# Design review: a nanobody against a Xanthocytophaga copper chaperone

Target, a copper chaperone from Xanthocytophaga (possibly a single domain of it): MTITTTQNDILIFRTNIRNKKDLLTITPVLNADTRILHWNIAQDDTDRVLRVKSNSSVLYPQDIIFLLREAGFFCEELPD

Starting nanobody, numbered sequentially along the chain: QVQLVESGGGLVQAGASLRLSCAASGSGGFDDVLIMGWYRQAPGKQRELVAAIESDGDGVNYADSVKGRFTISRDRAKNMVYLQMNSLKPEDTAVYYCNFLGASPSGVYFSWGQGTQVTVSS

A model of the two together, with the target as the first chain:
Amino acid sequence: MTITTTQNDILIFRTNIRNKKDLLTITPVLNADTRILHWNIAQDDTDRVLRVKSNSSVLYPQDIIFLLREAGFFCEELPD
Amino acid sequence: QVQLVESGGGLVQAGASLRLSCAASGSGGFDDVLIMGWYRQAPGKQRELVAAIESDGDGVNYADSVKGRFTISRDRAKNMVYLQMNSLKPEDTAVYYCNFLGASPSGVYFSWGQGTQVTVSS
Repeated sequence: MTITTTQNDILIFRTNIRNKKDLLTITPVLNADTRILHWNIAQDDTDRVLRVKSNSSVLYPQDIIFLLREAGFFCEELPD
Repeated sequence: QVQLVESGGGLVQAGASLRLSCAASGSGGFDDVLIMGWYRQAPGKQRELVAAIESDGDGVNYADSVKGRFTISRDRAKNMVYLQMNSLKPEDTAVYYCNFLGASPSGVYFSWGQGTQVTVSS
């Protein structure tokens, strides 16, 4: 289990979020979680890297992995 | 940078209607906006989706609790998104937030408004 703690913790994941239909599905899920201060999905690589900035230290990588997998997406943590 | 401002909230009786508006401004406009939406958060509860709409498509998503009562719409020419709320109930009481999701060369990003209070008295 990897625990990430910093003053503005950023969690990074490889995903398979590809198109606007995928974004319509996942955006409400991420936006509803108030532990997430900010999130971004990179458009310039094949891994569709999801970056999540935590609002507090109580957000763990497994929480994000759970959210994405429950919505039907691949998600795995990337090393920093 | 896109800035969002909600308006149209207030105190109303159960059964009434309200129309929320979200005005978007800033350099660059909304040419790269993908999804527009309304979310709400009541005291002591998690934030939840109310409605989301594709900027350029036919996709619309409503929370089950508002289906048939609320309607999301947008006006791209005016940089506006709207939420028509009919048959309001006390459980609709919350702060309502506008959210736009857009794309830039560096990735998918979003903007939140500051929120507008809706209070429905029984």

All structures and binding effects described here are computed, and none is measured.

## Trial 1: p.Asn99Asp + p.Phe110Leu

Both mutations fall in CDR3, where Asn99 hydrogen-bonds to target helix residue Asn31 and Phe110 rests against target strand residues His38 and Trp39. The variant's predicted binding underperforms the starting design, which remains the current lead. No reliable pose emerges, and the effects of the added charge and the lost ring cannot be separated.

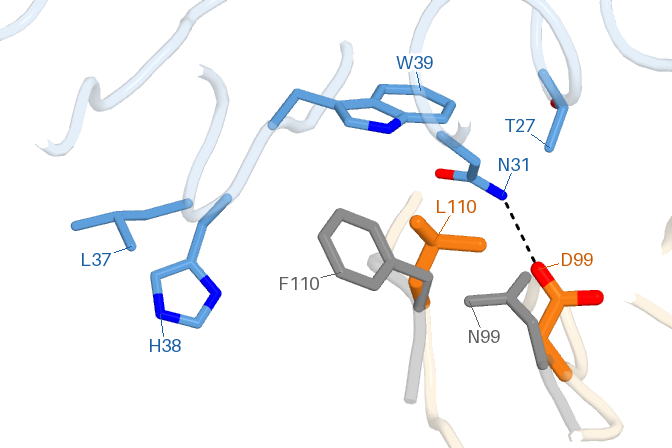
Close-up of p.Asn99Asp + p.Phe110Leu near target Asn31, His38 and Trp39, with old side chains gray, new ones orange and target residues blue. These views use one predicted model apiece and draw its polar contacts as dashes; only those that persist from model to model count as bonds in the text.

## Trial 2: p.Asn99Gln + p.Leu101Tyr

Asn99, the partner of target Asn31, is lengthened, and tyrosine replaces CDR3 Leu101, which sits against target Leu23, Thr27 and Trp39. With both applied, predicted binding is sharply reduced. The complex cannot be modelled with confidence; either larger side chain may crowd the space between the target's helix and strand.

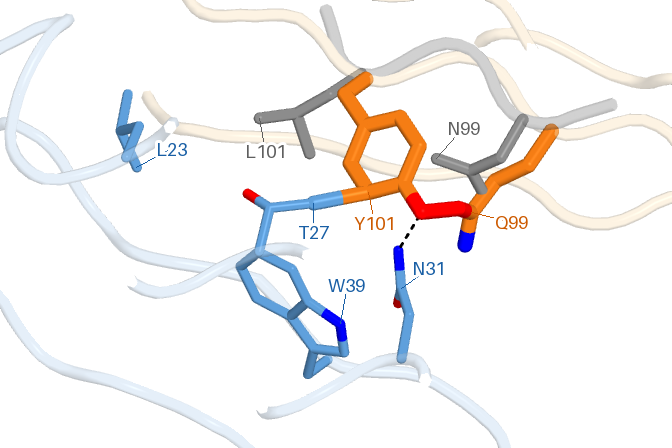
Close-up of p.Asn99Gln + p.Leu101Tyr with target Leu23, Thr27, Asn31 and Trp39.

## Trial 3: p.Asn99Leu + p.Phe110Tyr

Asn99 gives up the amide that bonds to target Asn31, while Phe110, beside target His38 and Trp39, gains a hydroxyl. Following these mutations, the binder is expected to bind far less tightly. Its placement is uncertain. Leucine's inability to form side-chain hydrogen bonds is a plausible cause, though it is not tested alone.

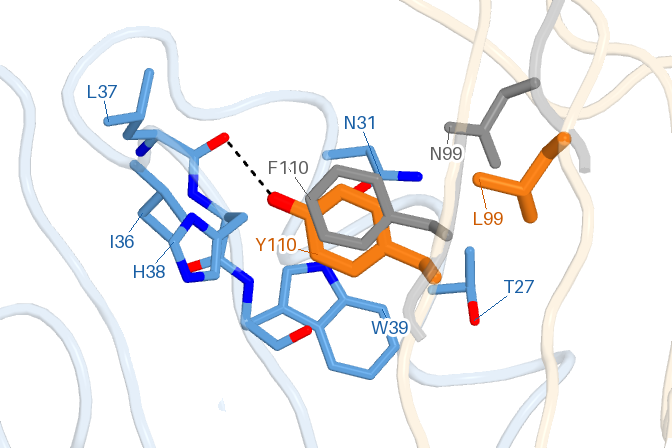
Close-up of p.Asn99Leu + p.Phe110Tyr with target Asn31, His38 and Trp39.

## Trial 4: p.Phe110Gln

Only Phe110 changes, trading its ring against target His38 and Trp39 for a flexible amide. Introducing glutamine is predicted to raise binding, and this variant becomes the current lead.

Gln110 keeps contact with target Trp39 and hydrogen-bonds to target Asn31 as binder Asn99 loses that bond. Binder Asn61 also reaches target Leu24, bonding to its backbone, so the gain may reflect a wider resettling of the interface.

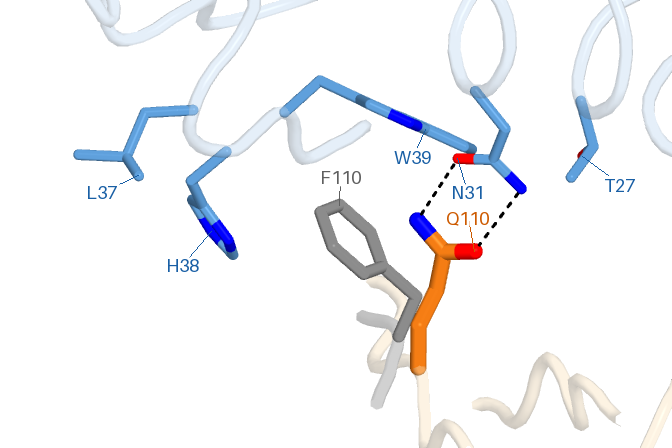
Close-up of p.Phe110Gln with target Asn31, His38 and Trp39.

## Trial 5: p.Val60Phe

Val60 in CDR2 only grazes target Leu24. The phenylalanine variant's modelled binding falls short of the current lead. The ring does settle on target Leu24, and binder Glu54 gains a salt bridge to target Lys20. However, binder Asn61 loses hold of target Leu24 and binder Val108 loses its backbone bond to target Asn40, suggesting that the bulk displaces useful contacts.

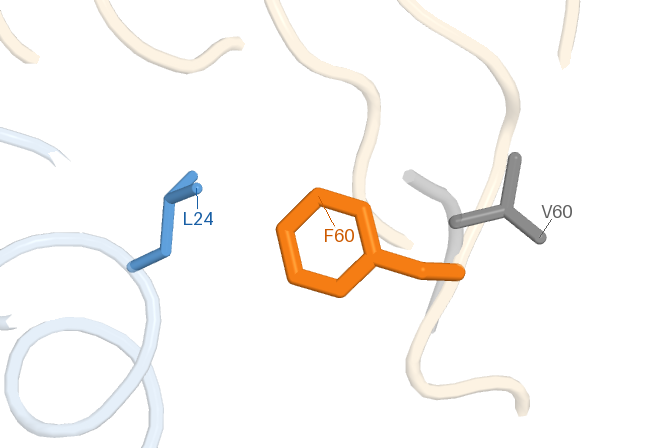
Close-up of p.Val60Phe with target Leu24, the old binder laid onto the new pose.

## Trial 6: p.Ser104Leu

Ser104 in CDR3 makes marginal contact with target loop residue Gln43. With leucine in its place, predicted binding is reduced. Leu104 engages that glutamine no better, while binder Asn61 loses its bond to target Leu24 and binder Leu101 slips off target Leu23. A small residue may suit this part of CDR3 better.

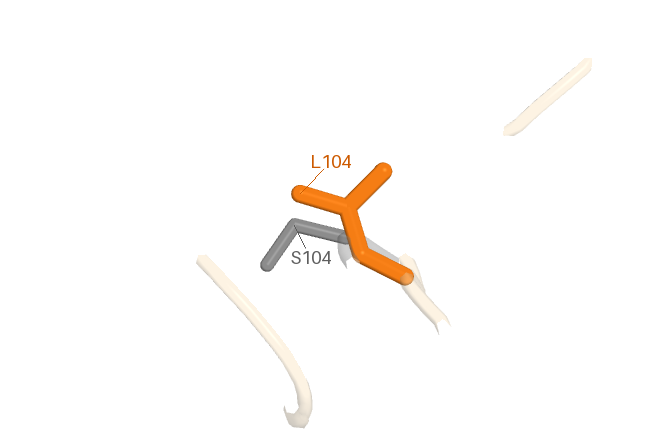
Close-up of p.Ser104Leu, with no target residue near enough to draw.

## Trial 7: p.Gly107Ile + p.Tyr109Glu

In CDR3, Gly107 skims the target from Asn40 to Gln43, and Tyr109 has no lasting target contact. Following these mutations, the binder is expected to bind more tightly, and both are carried forward in the current lead.

Ile107 lies against target Asn40, while Glu109 contacts the same residue and hydrogen-bonds to target His38. Binder Asn99 regains its bond to target Asn31, although binder Asn61 leaves target Leu24. Fuller coverage of the strand probably helps, but neither mutation can be credited alone.

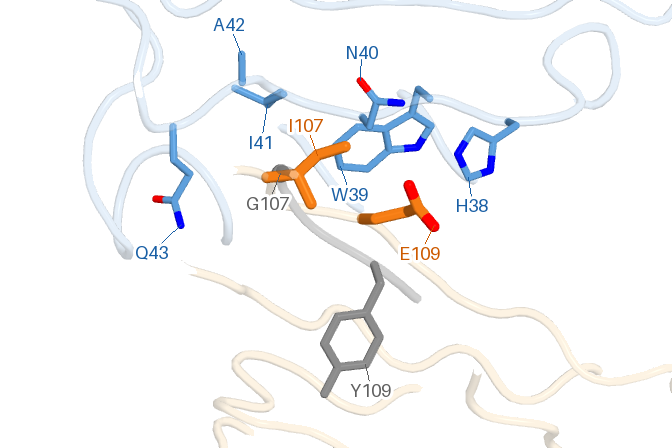
Close-up of p.Gly107Ile + p.Tyr109Glu along target His38 to Gln43.

## Trial 8: p.Glu54Asp

Glu54 in CDR2 leans on target Lys20 and Leu24. Shortening it to aspartate is predicted to leave binding intact, so the current lead stands. Asp54 keeps the charge and the lysine contact but no longer reaches the leucine, a contact that appears dispensable.

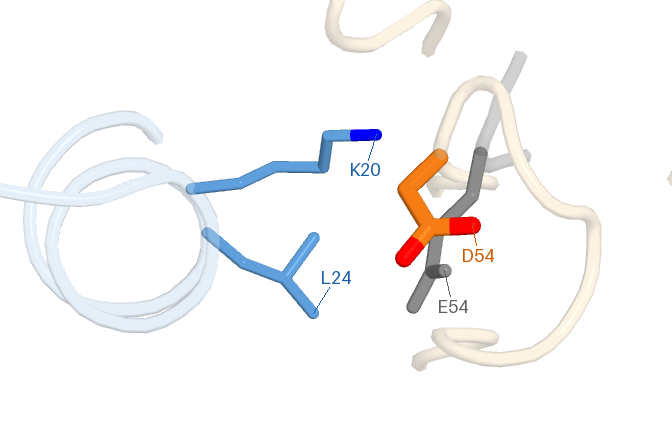
Close-up of p.Glu54Asp with target Lys20 and Leu24.

## Trial 9: p.Leu101Arg

In the current lead, Leu101 nestles against target Leu23 and Trp39. The arginine variant's predicted binding underperforms the lead by a wide margin. No dependable pose results, but a long, charged side chain is probably a poor match for this hydrophobic patch.

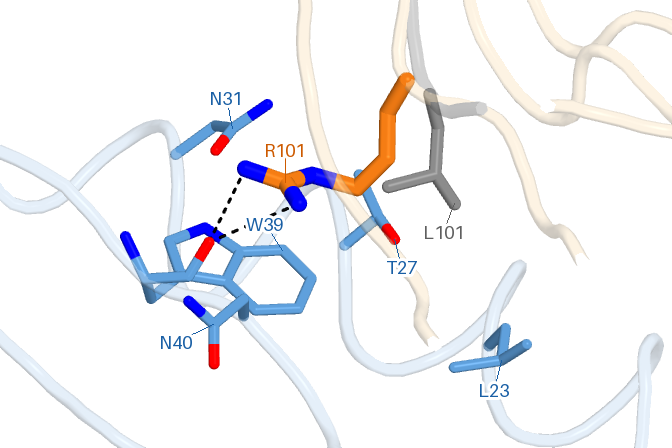
Close-up of p.Leu101Arg with target Leu23, Thr27 and Trp39.

## Trial 10: p.Ser106Thr

Ser106 in CDR3 forms a backbone-to-backbone hydrogen bond with target Gln43. With threonine applied, binding is presumably maintained, and the current lead is unchanged. The bond survives, as one that needs no side chain might, and a new contact with target Asp44 brings no clear benefit.

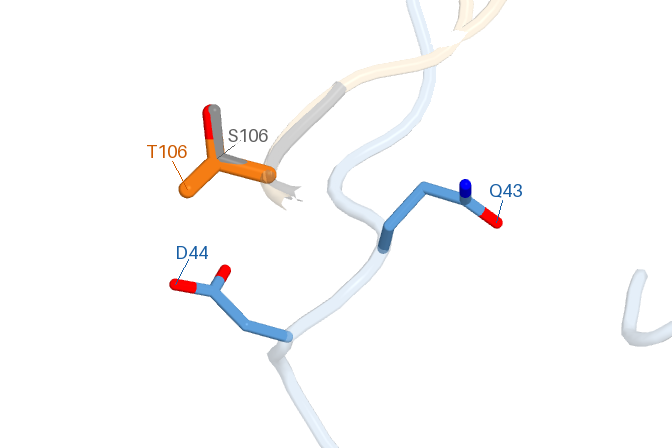
Close-up of p.Ser106Thr with target Gln43 and Asp44.

## Trial 11: p.Gln110Tyr

Gln110 now rests on target Trp39. Following the change to tyrosine, the binder is expected to bind about as tightly as the current lead, which is retained. Tyr110 touches target His38 and Trp39 and bonds to the tryptophan's backbone, but binder Glu54 loses target Lys20 and Leu24. Gains and losses may cancel; a ring is evidently tolerated here.

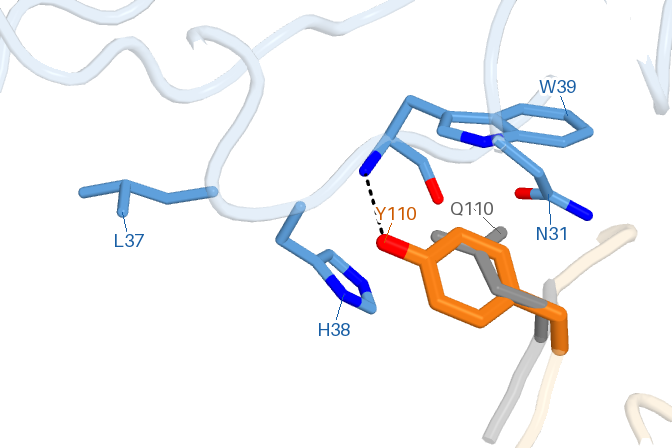
Close-up of p.Gln110Tyr with target His38 and Trp39.

## Trial 12: p.Gln110Pro

Proline replaces the same Gln110 beside target Trp39. Introducing it is predicted to raise binding, and it joins the current lead. Pro110 keeps the tryptophan contact and adds none, while binder Glu54 and Asp56 lose a contact and a salt bridge, respectively, with target Lys20. The contacts do not explain the gain; proline may stiffen CDR3 in a favorable shape.

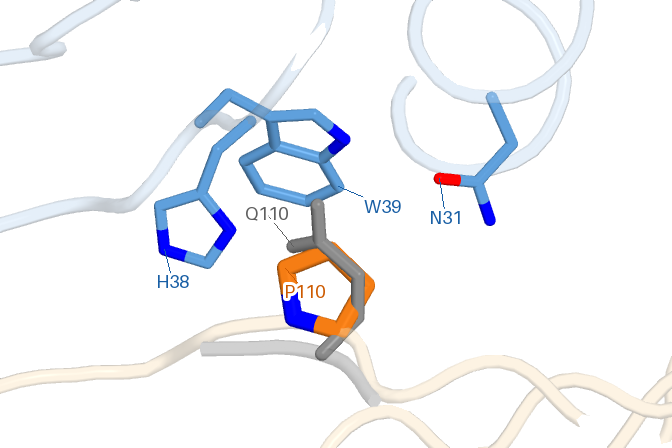
Close-up of p.Gln110Pro with target Asn31, His38 and Trp39.

## Trial 13: p.Pro105Arg

Pro105 in CDR3 just brushes target Gln43 and Asp44. The arginine variant's predicted binding parallels the current lead, so proline stays. Arg105 finds no steady partner, even in the target's acidic Asp44, suggesting that this side chain contributes little.

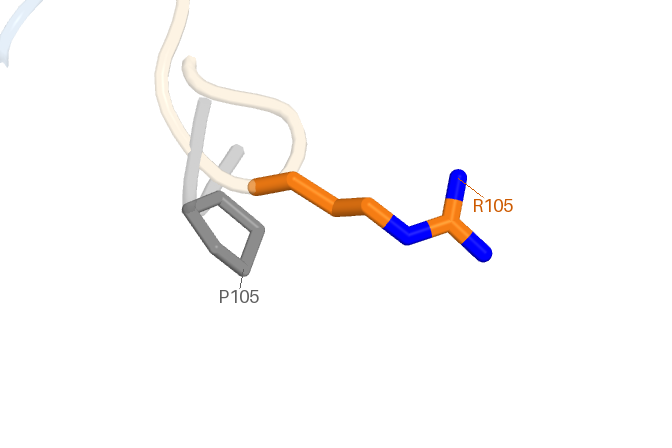
Close-up of p.Pro105Arg, with no target residue close enough to show.

## Trial 14: p.Asn99Asp + p.Pro110Leu

In the current lead, Asn99 bonds to target Asn31 and Pro110 sits on target Trp39. With both replaced, modelled binding is greatly reduced.

Asp99 still bonds to target Asn31, and Leu110 adds contact with that residue and backbone bonds to target His38 and Trp39. These contacts do not account for the drop. The cost may lie in burying a charge, losing proline's rigidity, or both.

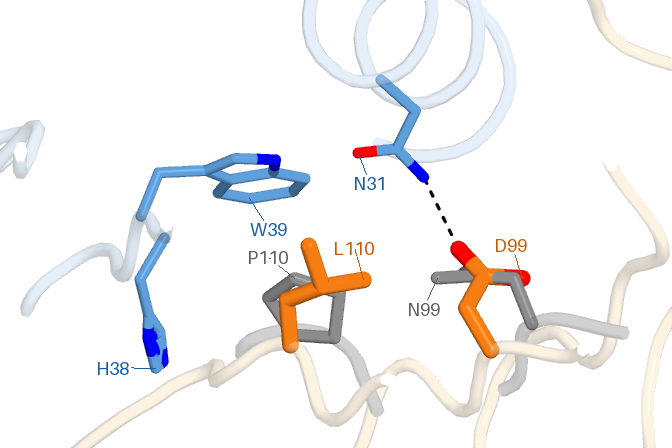
Close-up of p.Asn99Asp + p.Pro110Leu with target Asn31, His38 and Trp39.

## Trial 15: p.Val60Ile + p.Leu101Thr

Val60 sits at the fringe of target Leu24, while Leu101 contacts target Leu23, Thr27 and Trp39. Following these mutations, the binder is expected to bind less tightly. Ile60 remains peripheral, and the shorter Thr101 hardly reaches target Thr27 and Trp39. Lost hydrophobic contact at position 101 is the likelier cause, though the pairing leaves that unproven.

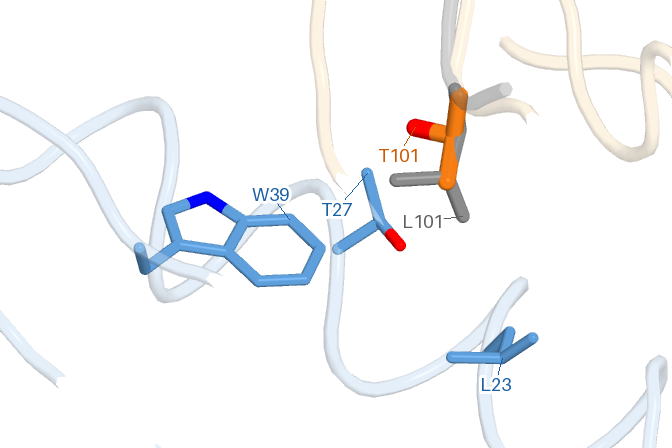
Close-up of p.Leu101Thr with target Leu23, Thr27 and Trp39.

## Trial 16: p.Ser104Arg

In the current lead, the backbone of Ser104 hydrogen-bonds to target Gln43. Introducing arginine is predicted to lower binding steeply. The pose is too uncertain to interpret, but together with the leucine result this suggests that bulk here disturbs the loop's fit.

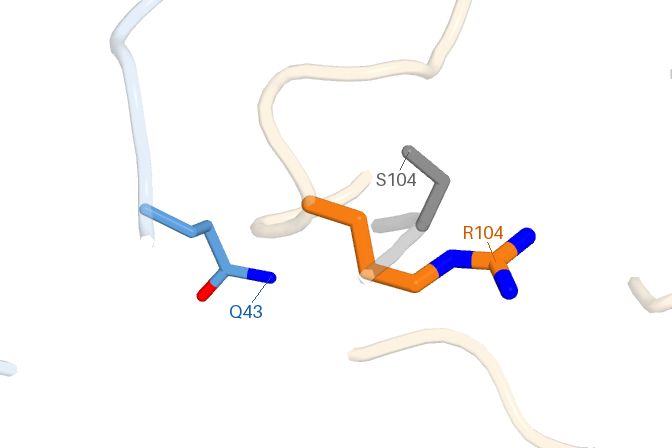
Close-up of p.Ser104Arg with target Gln43, the variant laid onto the earlier design's pose.

## Trial 17: p.Asp56Ser

Asp56 in CDR2 has only a glancing contact with target Lys20. The serine variant's predicted binding falls far below the current lead. Ser56 holds no stable contact, the pose shifts, and binder Arg47 leaves target Ala32. Asp56 forms a salt bridge with the lysine in several related models, so its charge may help orient the binder.

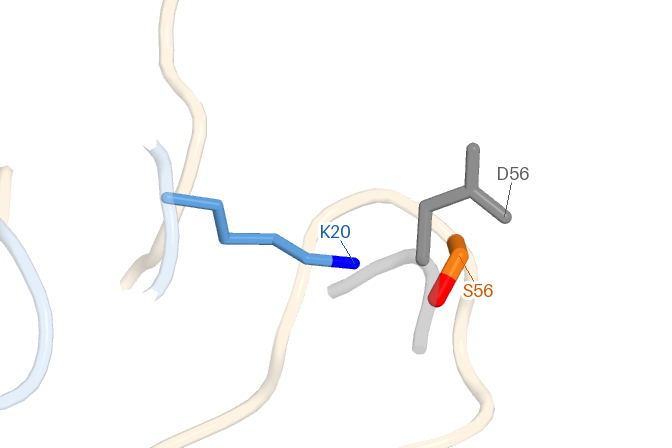
Close-up of p.Asp56Ser with target Lys20.

## Trial 18: p.Leu34Ile

Leu34 in CDR1 lightly touches target Lys20 and Leu23. With isoleucine applied, predicted binding is maintained, and the current lead keeps leucine. Ile34 sits more snugly against both residues, but either hydrophobic isomer seems adequate.

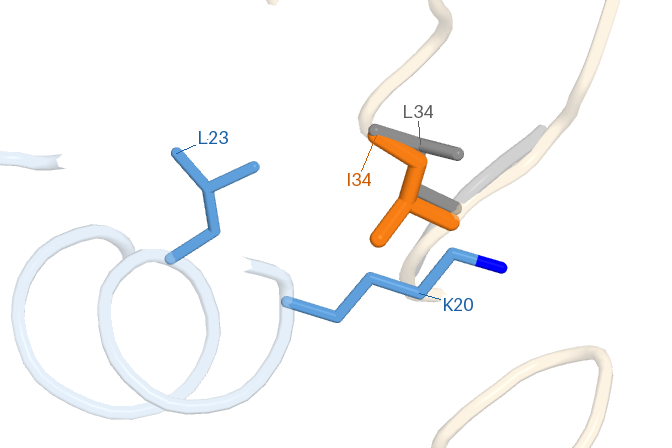
Close-up of p.Leu34Ile with target Lys20 and Leu23.

## Trial 19: p.Asp58Gly

Asp58 in CDR2 has no persistent target contact. Following its replacement by glycine, the binder is expected to bind about as tightly as the current lead, which stands. Gly58 is equally uninvolved. Binder Asp56 gains its salt bridge to target Lys20 while binder Ile35 and Leu101 lose target Leu23, changes that may offset each other.

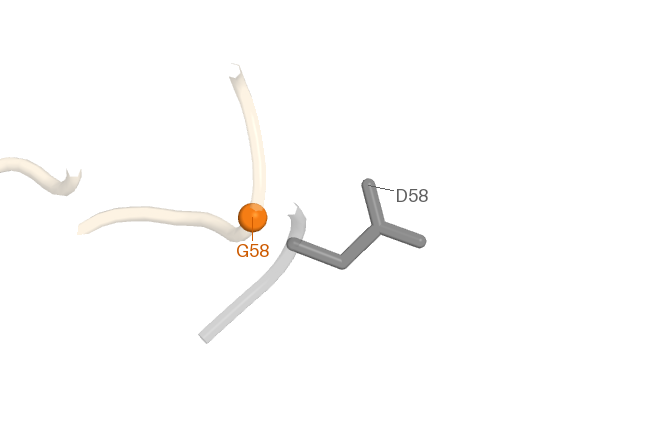
Close-up of p.Asp58Gly, with no target residue within drawing range.

## What the target wants from a binder

The best design is the lead from trial 12, carrying p.Gly107Ile + p.Tyr109Glu + p.Phe110Pro. Its interface is modelled with confidence, and its predicted binding is far better than the starting design's.

Final sequence: QVQLVESGGGLVQAGASLRLSCAASGSGGFDDVLIMGWYRQAPGKQRELVAAIESDGDGVNYADSVKGRFTISRDRAKNMVYLQMNSLKPEDTAVYYCNFLGASPSIVEPSWGQGTQVTVSS

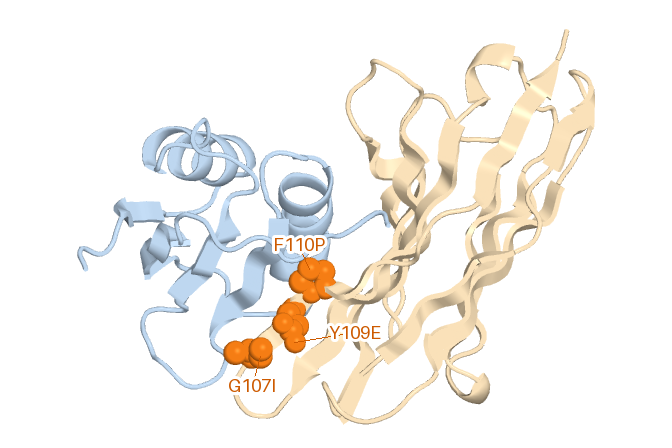
The whole final complex, with the target pale blue, the binder pale orange and side chains that differ from the start as orange spheres.

Along the target's helix, the predictions favor hydrophobic contact: binder Ile35 covers Leu23 and Leu24, and binder Leu101 spans Leu23, Thr27 and the strand's Trp39. The framework, never mutated here, sets Tyr39 and Leu49 against target Pro28 and Trp112 against target Asn31. That asparagine also hydrogen-bonds with binder Tyr39, Asn99 and, through its backbone, Arg47. A neutral amide as short as Asn99 looks safest, although every replacement came with a second mutation.

Along the target's strand and following loop, binder Ser104, Ser106 and Val108 supply backbone bonds to Gln43 and Ile41. The predictions favor Ile107 and Glu109 together over target Asn40 and His38, with a compact, rigid Pro110 on target Trp39.

They also favor keeping binder Asp56 acidic near target Lys20, and avoiding bulk at binder positions 60 and 104 or departures from leucine at 101. Positions 34, 54, 58, 105 and 106 each tolerate the substitution tried. Extra contacts alone are a poor guide, since several variants gain them with no improvement in predicted binding.